# Nanobody side chains at the surface of a Devosia carrier domain

The nanobody covers a mostly helical surface of a carrier domain-containing protein from Devosia. Alanine, glycine, leucine, isoleucine and methionine share this surface with acidic residues and asparagines, and short loop segments complete the site. All structures and outcomes here come from computation, and no affinity is measured.

The target sequence, possibly one domain of the protein: MSLDERACVIVGEALNCPGAIAIGADMSSVAAWDSLGHMAIVAGIENELGRNLTAEQIASITSVRRVAELLGG

The starting nanobody (VHH): QVQLQESGGGLVQAGGSLRLSCAASGRISSNFYMGWFRQAPGKEREFVAAVKLSSGSTYYADSVKGRFTISRDNAKNTVFLQMNSLKPEDTAVYYCAGLTVTVSGGSTSYENYWGKGTQVTVSS

This is the structural model for those sequences.
Amino acid sequence: MSLDERACVIVGEALNCPGAIAIGADMSSVAAWDSLGHMAIVAGIENELGRNLTAEQIASITSVRRVAELLGG
Amino acid sequence: QVQLQESGGGLVQAGGSLRLSCAASGRISSNFYMGWFRQAPGKEREFVAAVKLSSGSTYYADSVKGRFTISRDNAKNTVFLQMNSLKPEDTAVYYCAGLTVTVSGGSTSYENYWGKGTQVTVSS
Repeated sequence: MSLDERACVIVGEALNCPGAIAIGADMSSVAAWDSLGHMAIVAGIENELGRNLTAEQIASITSVRRVAELLGG
Repeated sequence: QVQLQESGGGLVQAGGSLRLSCAASGRISSNFYMGWFRQAPGKEREFVAAVKLSSGSTYYADSVKGRFTISRDNAKNTVFLQMNSLKPEDTAVYYCAGLTVTVSGGSTSYENYWGKGTQVTVSS
């Protein structure tokens, strides 16, 4: 599974929108992406990586593409 | 199931301090985040602070960094929010929140838990 595909899955599961999140989605295009959804996405990324994100990384999570970048290192 | 109980809200003058606490009861998984959200009248609920219970890592909204400190007592599954240098803009109902992340069968599930909320009012 590509990093882009994996990012879509993580965001979709975190926002309770499985299968509905495209790589081009962001906070402005997804209604479920509110502050609770944002923390769920952070938790999903940290679970996937097995490590914690920095405050700067967390603040940068505004799009699915950014999630894919974080999964890649 | 997890149940969350907040305490410590109240009325304080600007520049003052309050300490909120939240105790979690029930079955707590190792992959559990606890923290605080707040909601002012007419606004959406916003993130304030959280701690990952397994590692102690802390997370803060920009609007509270340097003024608020979240901490934990793992033995009691309790988190505290020390709020210093309070401003009228901090006036809100503060909700304790919990988030469980569970992986099963290649899927990840997320369960959210909310307390009843505690009012914090900061007078000018």

Residues are numbered sequentially along each chain, without an antibody numbering scheme. Each candidate makes one replacement in the parent, the best design so far, and is compared with it.

## CDR1 and CDR2 around target E46

L53W, in CDR2, gives a predicted gain in affinity. Neither leucine nor tryptophan holds a steady contact with the target, so the contacts do not explain the result. An indirect effect on the shape of the loop is possible. The candidate becomes the parent, and W53 is carried forward.

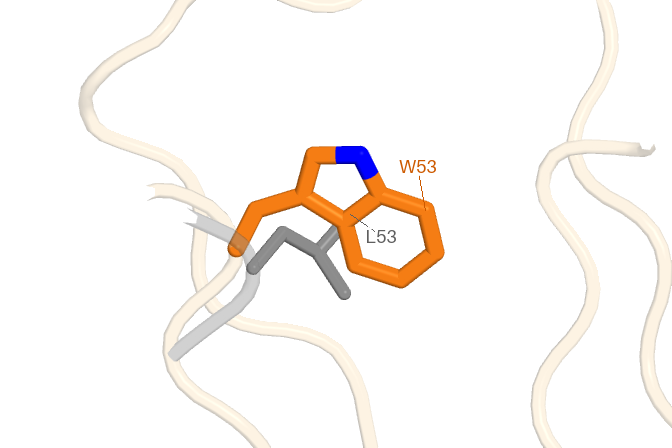
Close-up of L53W, with the old side chain gray and the new one orange; target residues, blue in these close-ups, are too distant to appear here. Only one of the repeated predictions is pictured each time, with dashes for its possible hydrogen bonds; some don't hold up in repeat predictions, and the text doesn't count them.

Y33R, in CDR1, is expected to reduce affinity sharply. The parent's tyrosine rests against target A43 and hydrogen bonds to target E46, whereas the arginine candidate has no reliably modelled binding arrangement. Although arginine complements glutamate in charge, its flexible chain is probably a poor substitute for a flat ring that holds a hydroxyl in place.

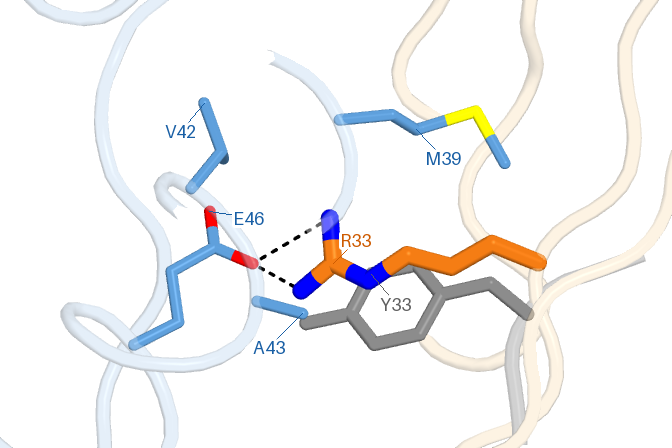
Close-up of Y33R with target M39, V42, A43 and E46.

With K52Y, in CDR2, the predicted loss is large. The lysine forms a salt bridge with target E46 and a hydrogen bond to target N52, and with tyrosine the placement of the nanobody becomes uncertain. Tyrosine can donate a hydrogen bond, but it lacks the charge and flexibility that appear to suit this polar spot.

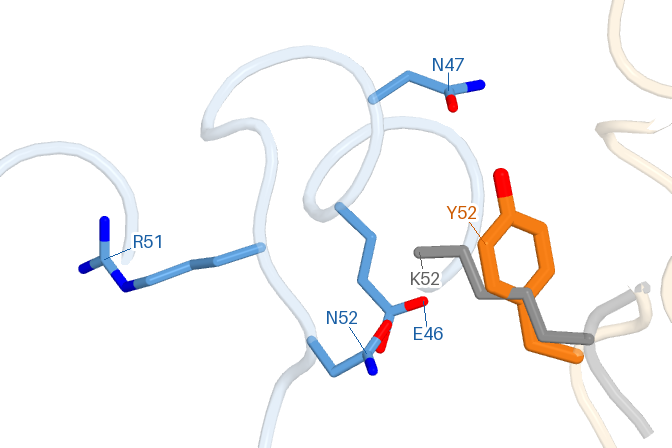
Close-up of K52Y with target E46, N47, R51 and N52.

Y33L also brings a large predicted loss. Leucine keeps nonpolar bulk that could face target A43 but cannot hydrogen bond to target E46, and no dependable complex emerges. Together with the arginine result, this suggests that binder position 33 needs the shape and polar tip of tyrosine, for which neither charge nor hydrophobicity is enough.

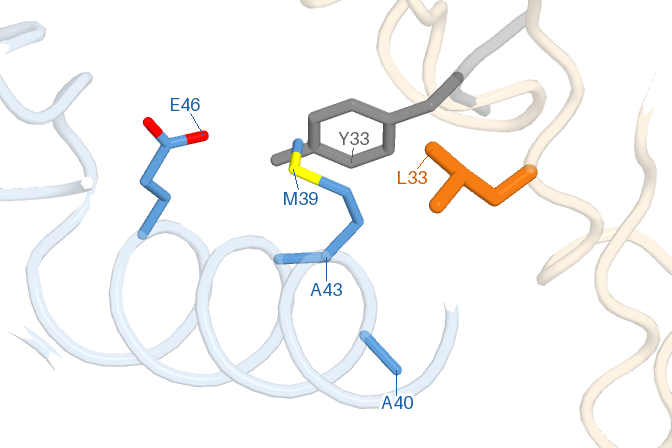
Close-up of Y33L with target M39, A40, A43 and E46.

S30D, in CDR1, leaves predicted affinity about the same. Neither serine nor aspartate engages the target consistently, so the added negative charge probably faces solvent. The parent keeps S30.

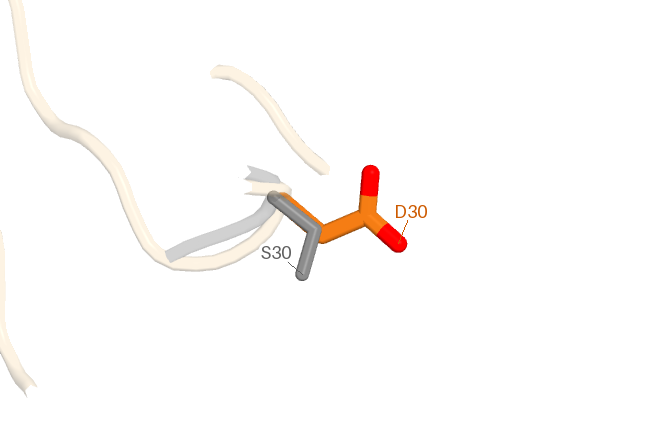
Close-up of S30D, with no target residue near enough to be drawn.

K52L is expected to reduce affinity greatly. Leucine can provide neither the salt bridge to target E46 nor the hydrogen bond to target N52, and the model no longer settles on a binding position. Both uncharged substitutes fare badly, which points to the lysine's ammonium group as the useful feature.

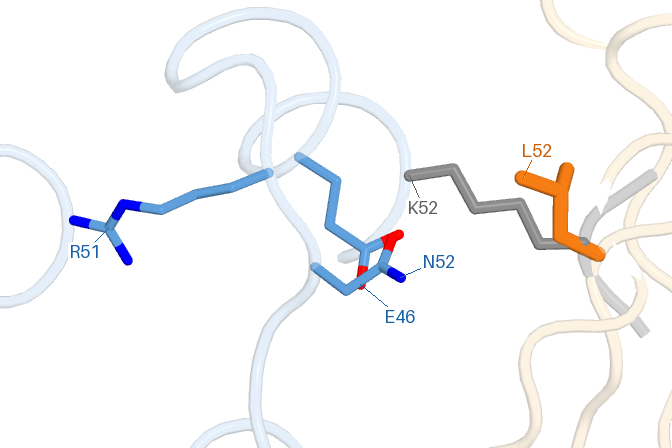
Close-up of K52L with target E46, R51 and N52.

## Contacts near target E13, N47 and N52

For T108V, in CDR3, the outcome is a large predicted loss. The parent's threonine makes a backbone hydrogen bond with target E13, while the valine candidate cannot be placed with confidence. Valine is nearly the same size and has the same backbone groups, so that contact alone does not explain the loss. The threonine hydroxyl may help hold the loop in shape.

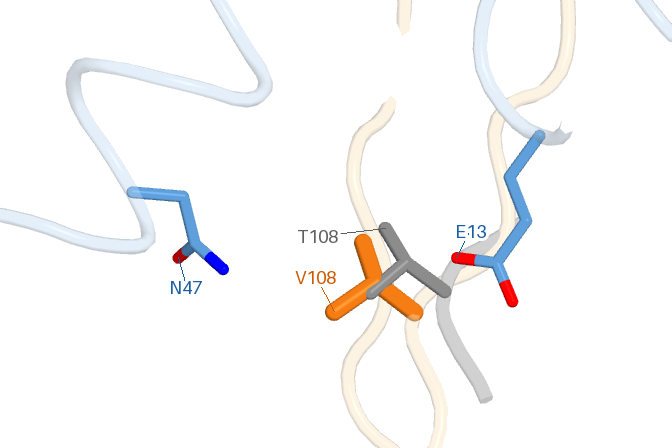
Close-up of T108V with target E13 and N47.

S57T, in CDR2, produces no appreciable change in predicted affinity. Threonine preserves the serine's hydrogen bond to target N52 and adds some packing against the same residue. The extra methyl group seems to fit without contributing much, and S57 stays.

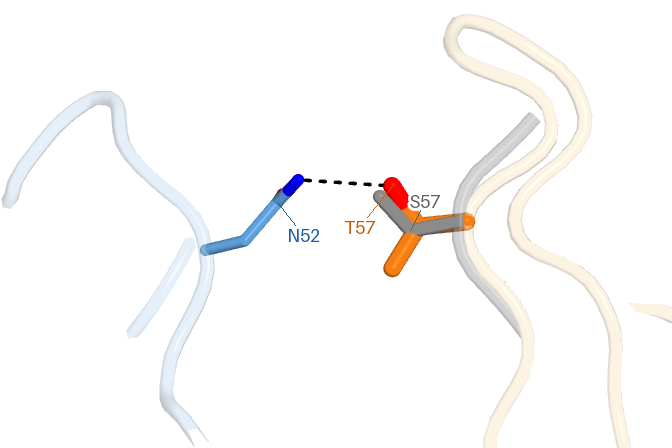
Close-up of S57T with target N52.

Y110N, in CDR3, is expected to reduce affinity severely. The tyrosine lies across target E13, A14, A40 and G44, and the asparagine candidate has no trustworthy bound structure. Alanine and glycine leave a shallow surface that a broad ring can approach closely. A short, polar amide probably leaves much of it uncovered.

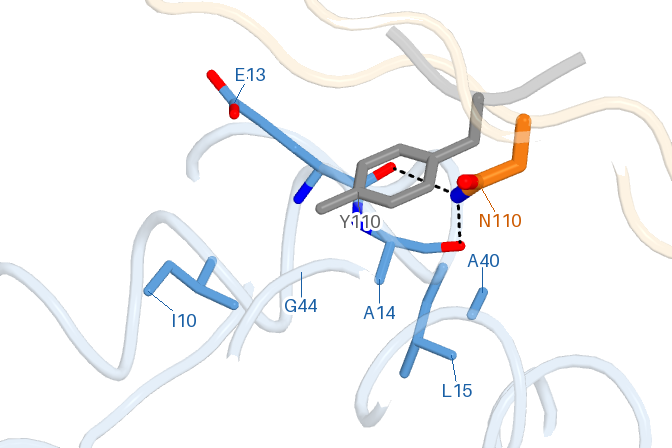
Close-up of Y110N with target I10, E13, A14, L15, A40 and G44.

A large predicted loss follows N31Y, in CDR1. The asparagine hydrogen bonds to target N47, and with tyrosine the binding geometry is unresolved. The ring may be too bulky for the site, or it may put its hydroxyl beyond the reach of the target's amide.

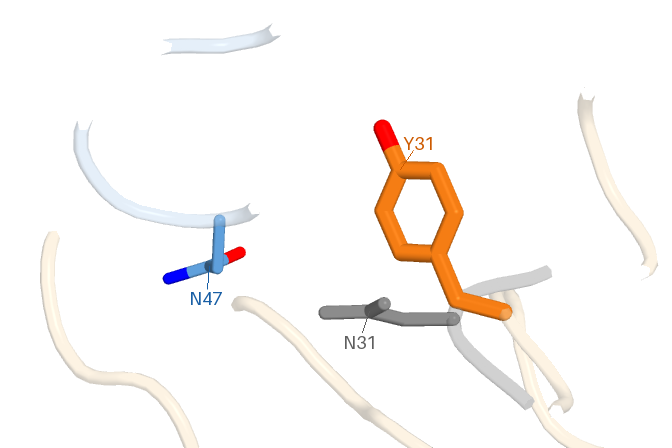
Close-up of N31Y near target N47, with the variant laid onto the earlier design's pose.

## The helical face from target L36 to E46

A50R, in CDR2, yields a large predicted gain. Alanine makes no lasting contact, whereas arginine runs along target M39 and forms a salt bridge with target E46. Its hydrocarbon stem suits the methionine and its charged tip suits the glutamate, which plausibly accounts for the gain.

Neighboring contacts also change. Binder Y59 gives up both its hydrogen bond and its packing with target E46 and gains contact with target A55, while binder S57 loses its hydrogen bond to target N52. The new interactions appear to outweigh those given up, and the parent now carries L53W+A50R.

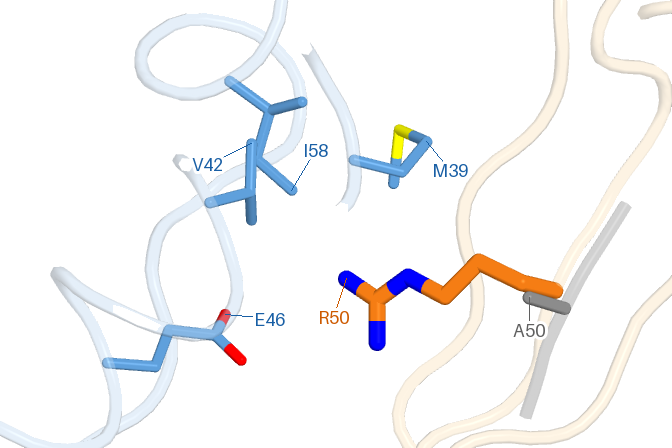
Close-up of A50R with target M39, V42, E46 and I58.

Y110I is expected to reduce affinity. Isoleucine still touches target A14 and A40 but does not reach target E13 or G44 as tyrosine does. A nonpolar side chain thus preserves part of the contact, but the smaller, branched shape seems unable to cover the whole patch. The parent retains Y110.

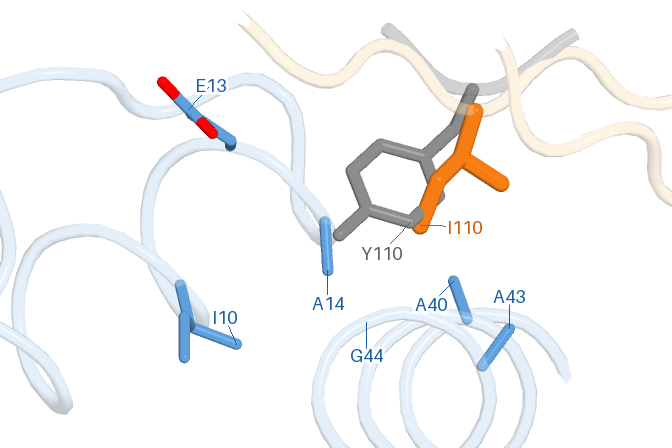
Close-up of Y110I with target I10, E13, A14, A40, A43 and G44.

N112W, in CDR3, is expected to enhance affinity. Asparagine only grazes target L36, while tryptophan packs against both L36 and A40 of the target. The indole ring probably buries nonpolar surface that the small amide leaves exposed. This candidate, L53W+A50R+N112W, takes over as the parent.

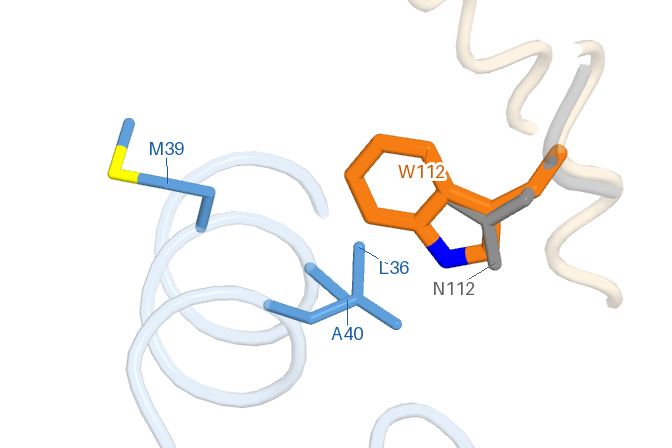
Close-up of N112W with target L36, M39 and A40.

Predicted affinity is essentially unchanged by S107Q, in CDR3. Serine and glutamine alike make only marginal contact with target E13, so the longer polar side chain finds no new partner. The replacement is not kept.

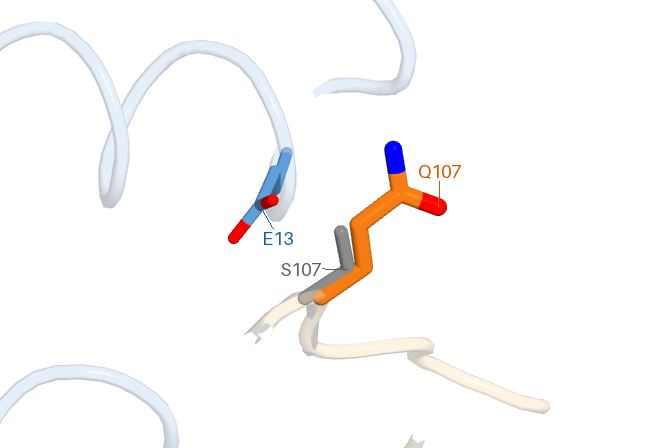
Close-up of S107Q with target E13.

R50K results in a predicted loss. Lysine keeps the packing against target M39 but does not form the salt bridge with target E46, and binder W112 loses contact with target A40. Positive charge alone is therefore insufficient in the model. Arginine's longer reach and broad guanidinium group probably let it engage the methionine and glutamate at once, and R50 remains.

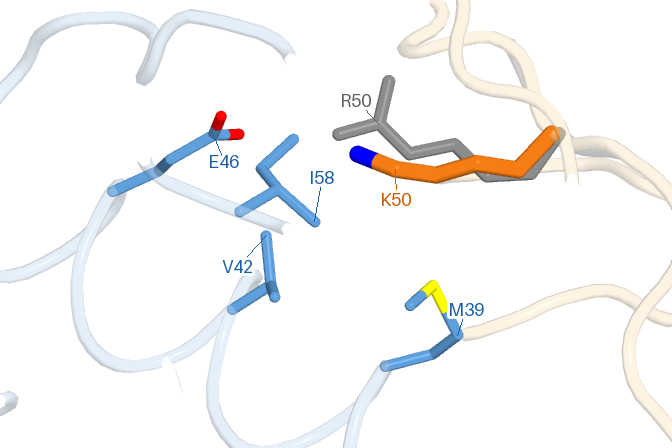
Close-up of R50K with target M39, V42, E46 and I58.

Y110I, now made in the parent containing W112, again gives a predicted loss. Isoleucine retains contact with target A14 and A40 and forfeits target E13 and G44. Binder V101 picks up contact with target A43, but binder N31 loses its hydrogen bond to target N47. The added tryptophan does not appear to make the tyrosine ring dispensable.

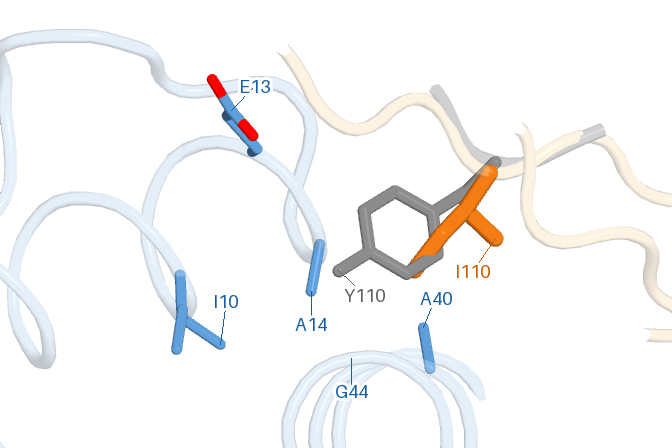
Close-up of Y110I with target I10, E13, A14, A40 and G44.

## CDR2 against target M39, A55 and I58

Y59R is expected to reduce affinity substantially. The parent's tyrosine packs against target M39, A55 and I58, and arginine keeps A55 and I58 but not M39. Binder R50 also loses its salt bridge with target E46, and binder W112 loses target A40. New contacts from binder F37 and W112 to target M39 do not compensate. A second positive charge near binder R50 may disturb its pairing with the glutamate.

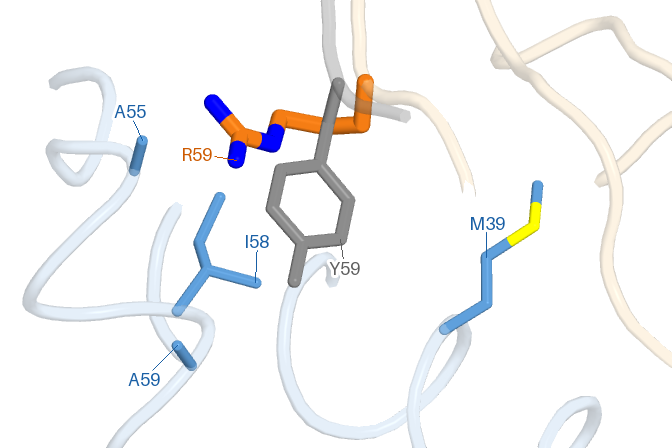
Close-up of Y59R with target M39, A55, I58 and A59.

Y59E gives a predicted loss, though a smaller one than Y59R. Of the tyrosine's partners, glutamate keeps only target I58. Binder F37 and W112 gain contact with target M39, and binder R45 with target L36, while W112 again loses target A40. The R50 salt bridge survives, which may explain the milder outcome, but a carboxylate seems poorly matched to this nonpolar patch.

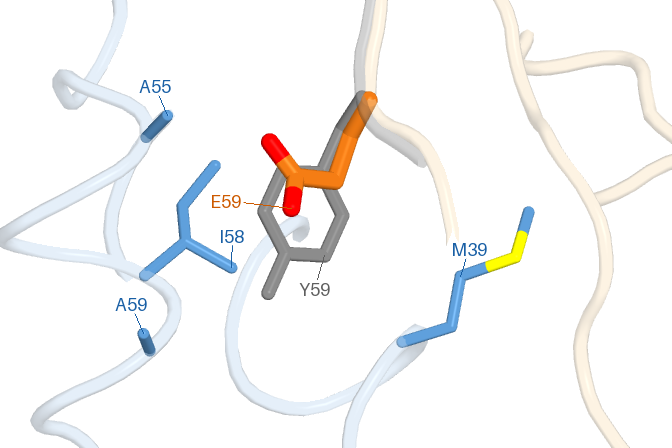
Close-up of Y59E with target M39, A55, I58 and A59.

Y59H is roughly neutral for predicted affinity. Histidine maintains the packing against target M39, A55 and I58, and binder F37 gains contact with target M39 as binder R50 loses it. The variants at this position suggest that a flat ring matters more than the tyrosine hydroxyl. The parent keeps Y59.

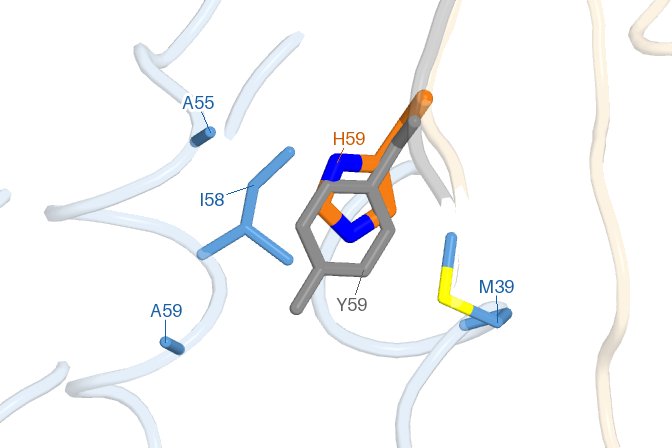
Close-up of Y59H with target M39, A55, I58 and A59.

## What the predictions favor on this target

The best design is L53W+A50R+N112W, with a confidently modelled interface and a large predicted gain over the starting nanobody.

Its sequence: QVQLQESGGGLVQAGGSLRLSCAASGRISSNFYMGWFRQAPGKEREFVARVKWSSGSTYYADSVKGRFTISRDNAKNTVFLQMNSLKPEDTAVYYCAGLTVTVSGGSTSYEWYWGKGTQVTVSS

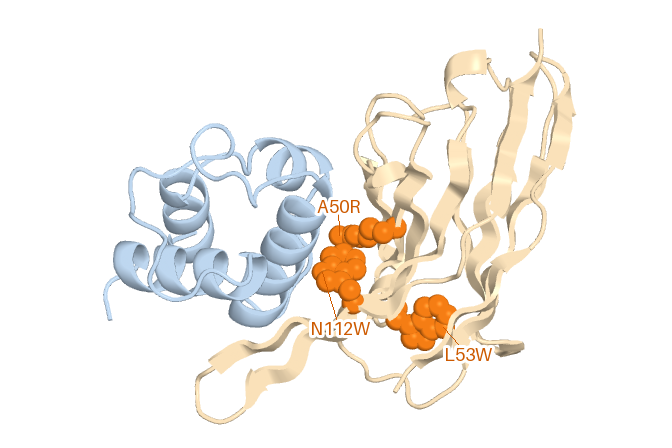
The whole final complex, with the target pale blue, the binder pale orange and the side chains that differ from the start shown as orange spheres.

The predictions favor a cluster of complementary side chains around target E46: arginine at binder position 50 and lysine at 52 for salt bridges, and tyrosine at 33 for a hydrogen bond and packing on target A43. Nearby, they favor the small amide of binder N31 against target N47. They also favor keeping binder T108 and adding W53, although the contacts explain neither preference well.

On the nonpolar surface, the predictions favor rings: tyrosine at binder position 110 over target A14, A40 and G44, tryptophan at 112 over target L36 and A40, and tyrosine or histidine at 59 over target M39, A55 and I58. Binder framework residues F37, F47 and W114 add packing on target L36 or M39, but their importance is untested, as is the effect of binder E44 lying near the like charge of target D34.

The modelled results argue against removing the charge at binder position 52, exchanging R50 for lysine, replacing Y33 with arginine or leucine, shrinking Y110, putting a bulky ring at 31, or placing either charge at 59. The modest polar replacements at binder positions 30, 57 and 107 are tolerated but offer no predicted gain.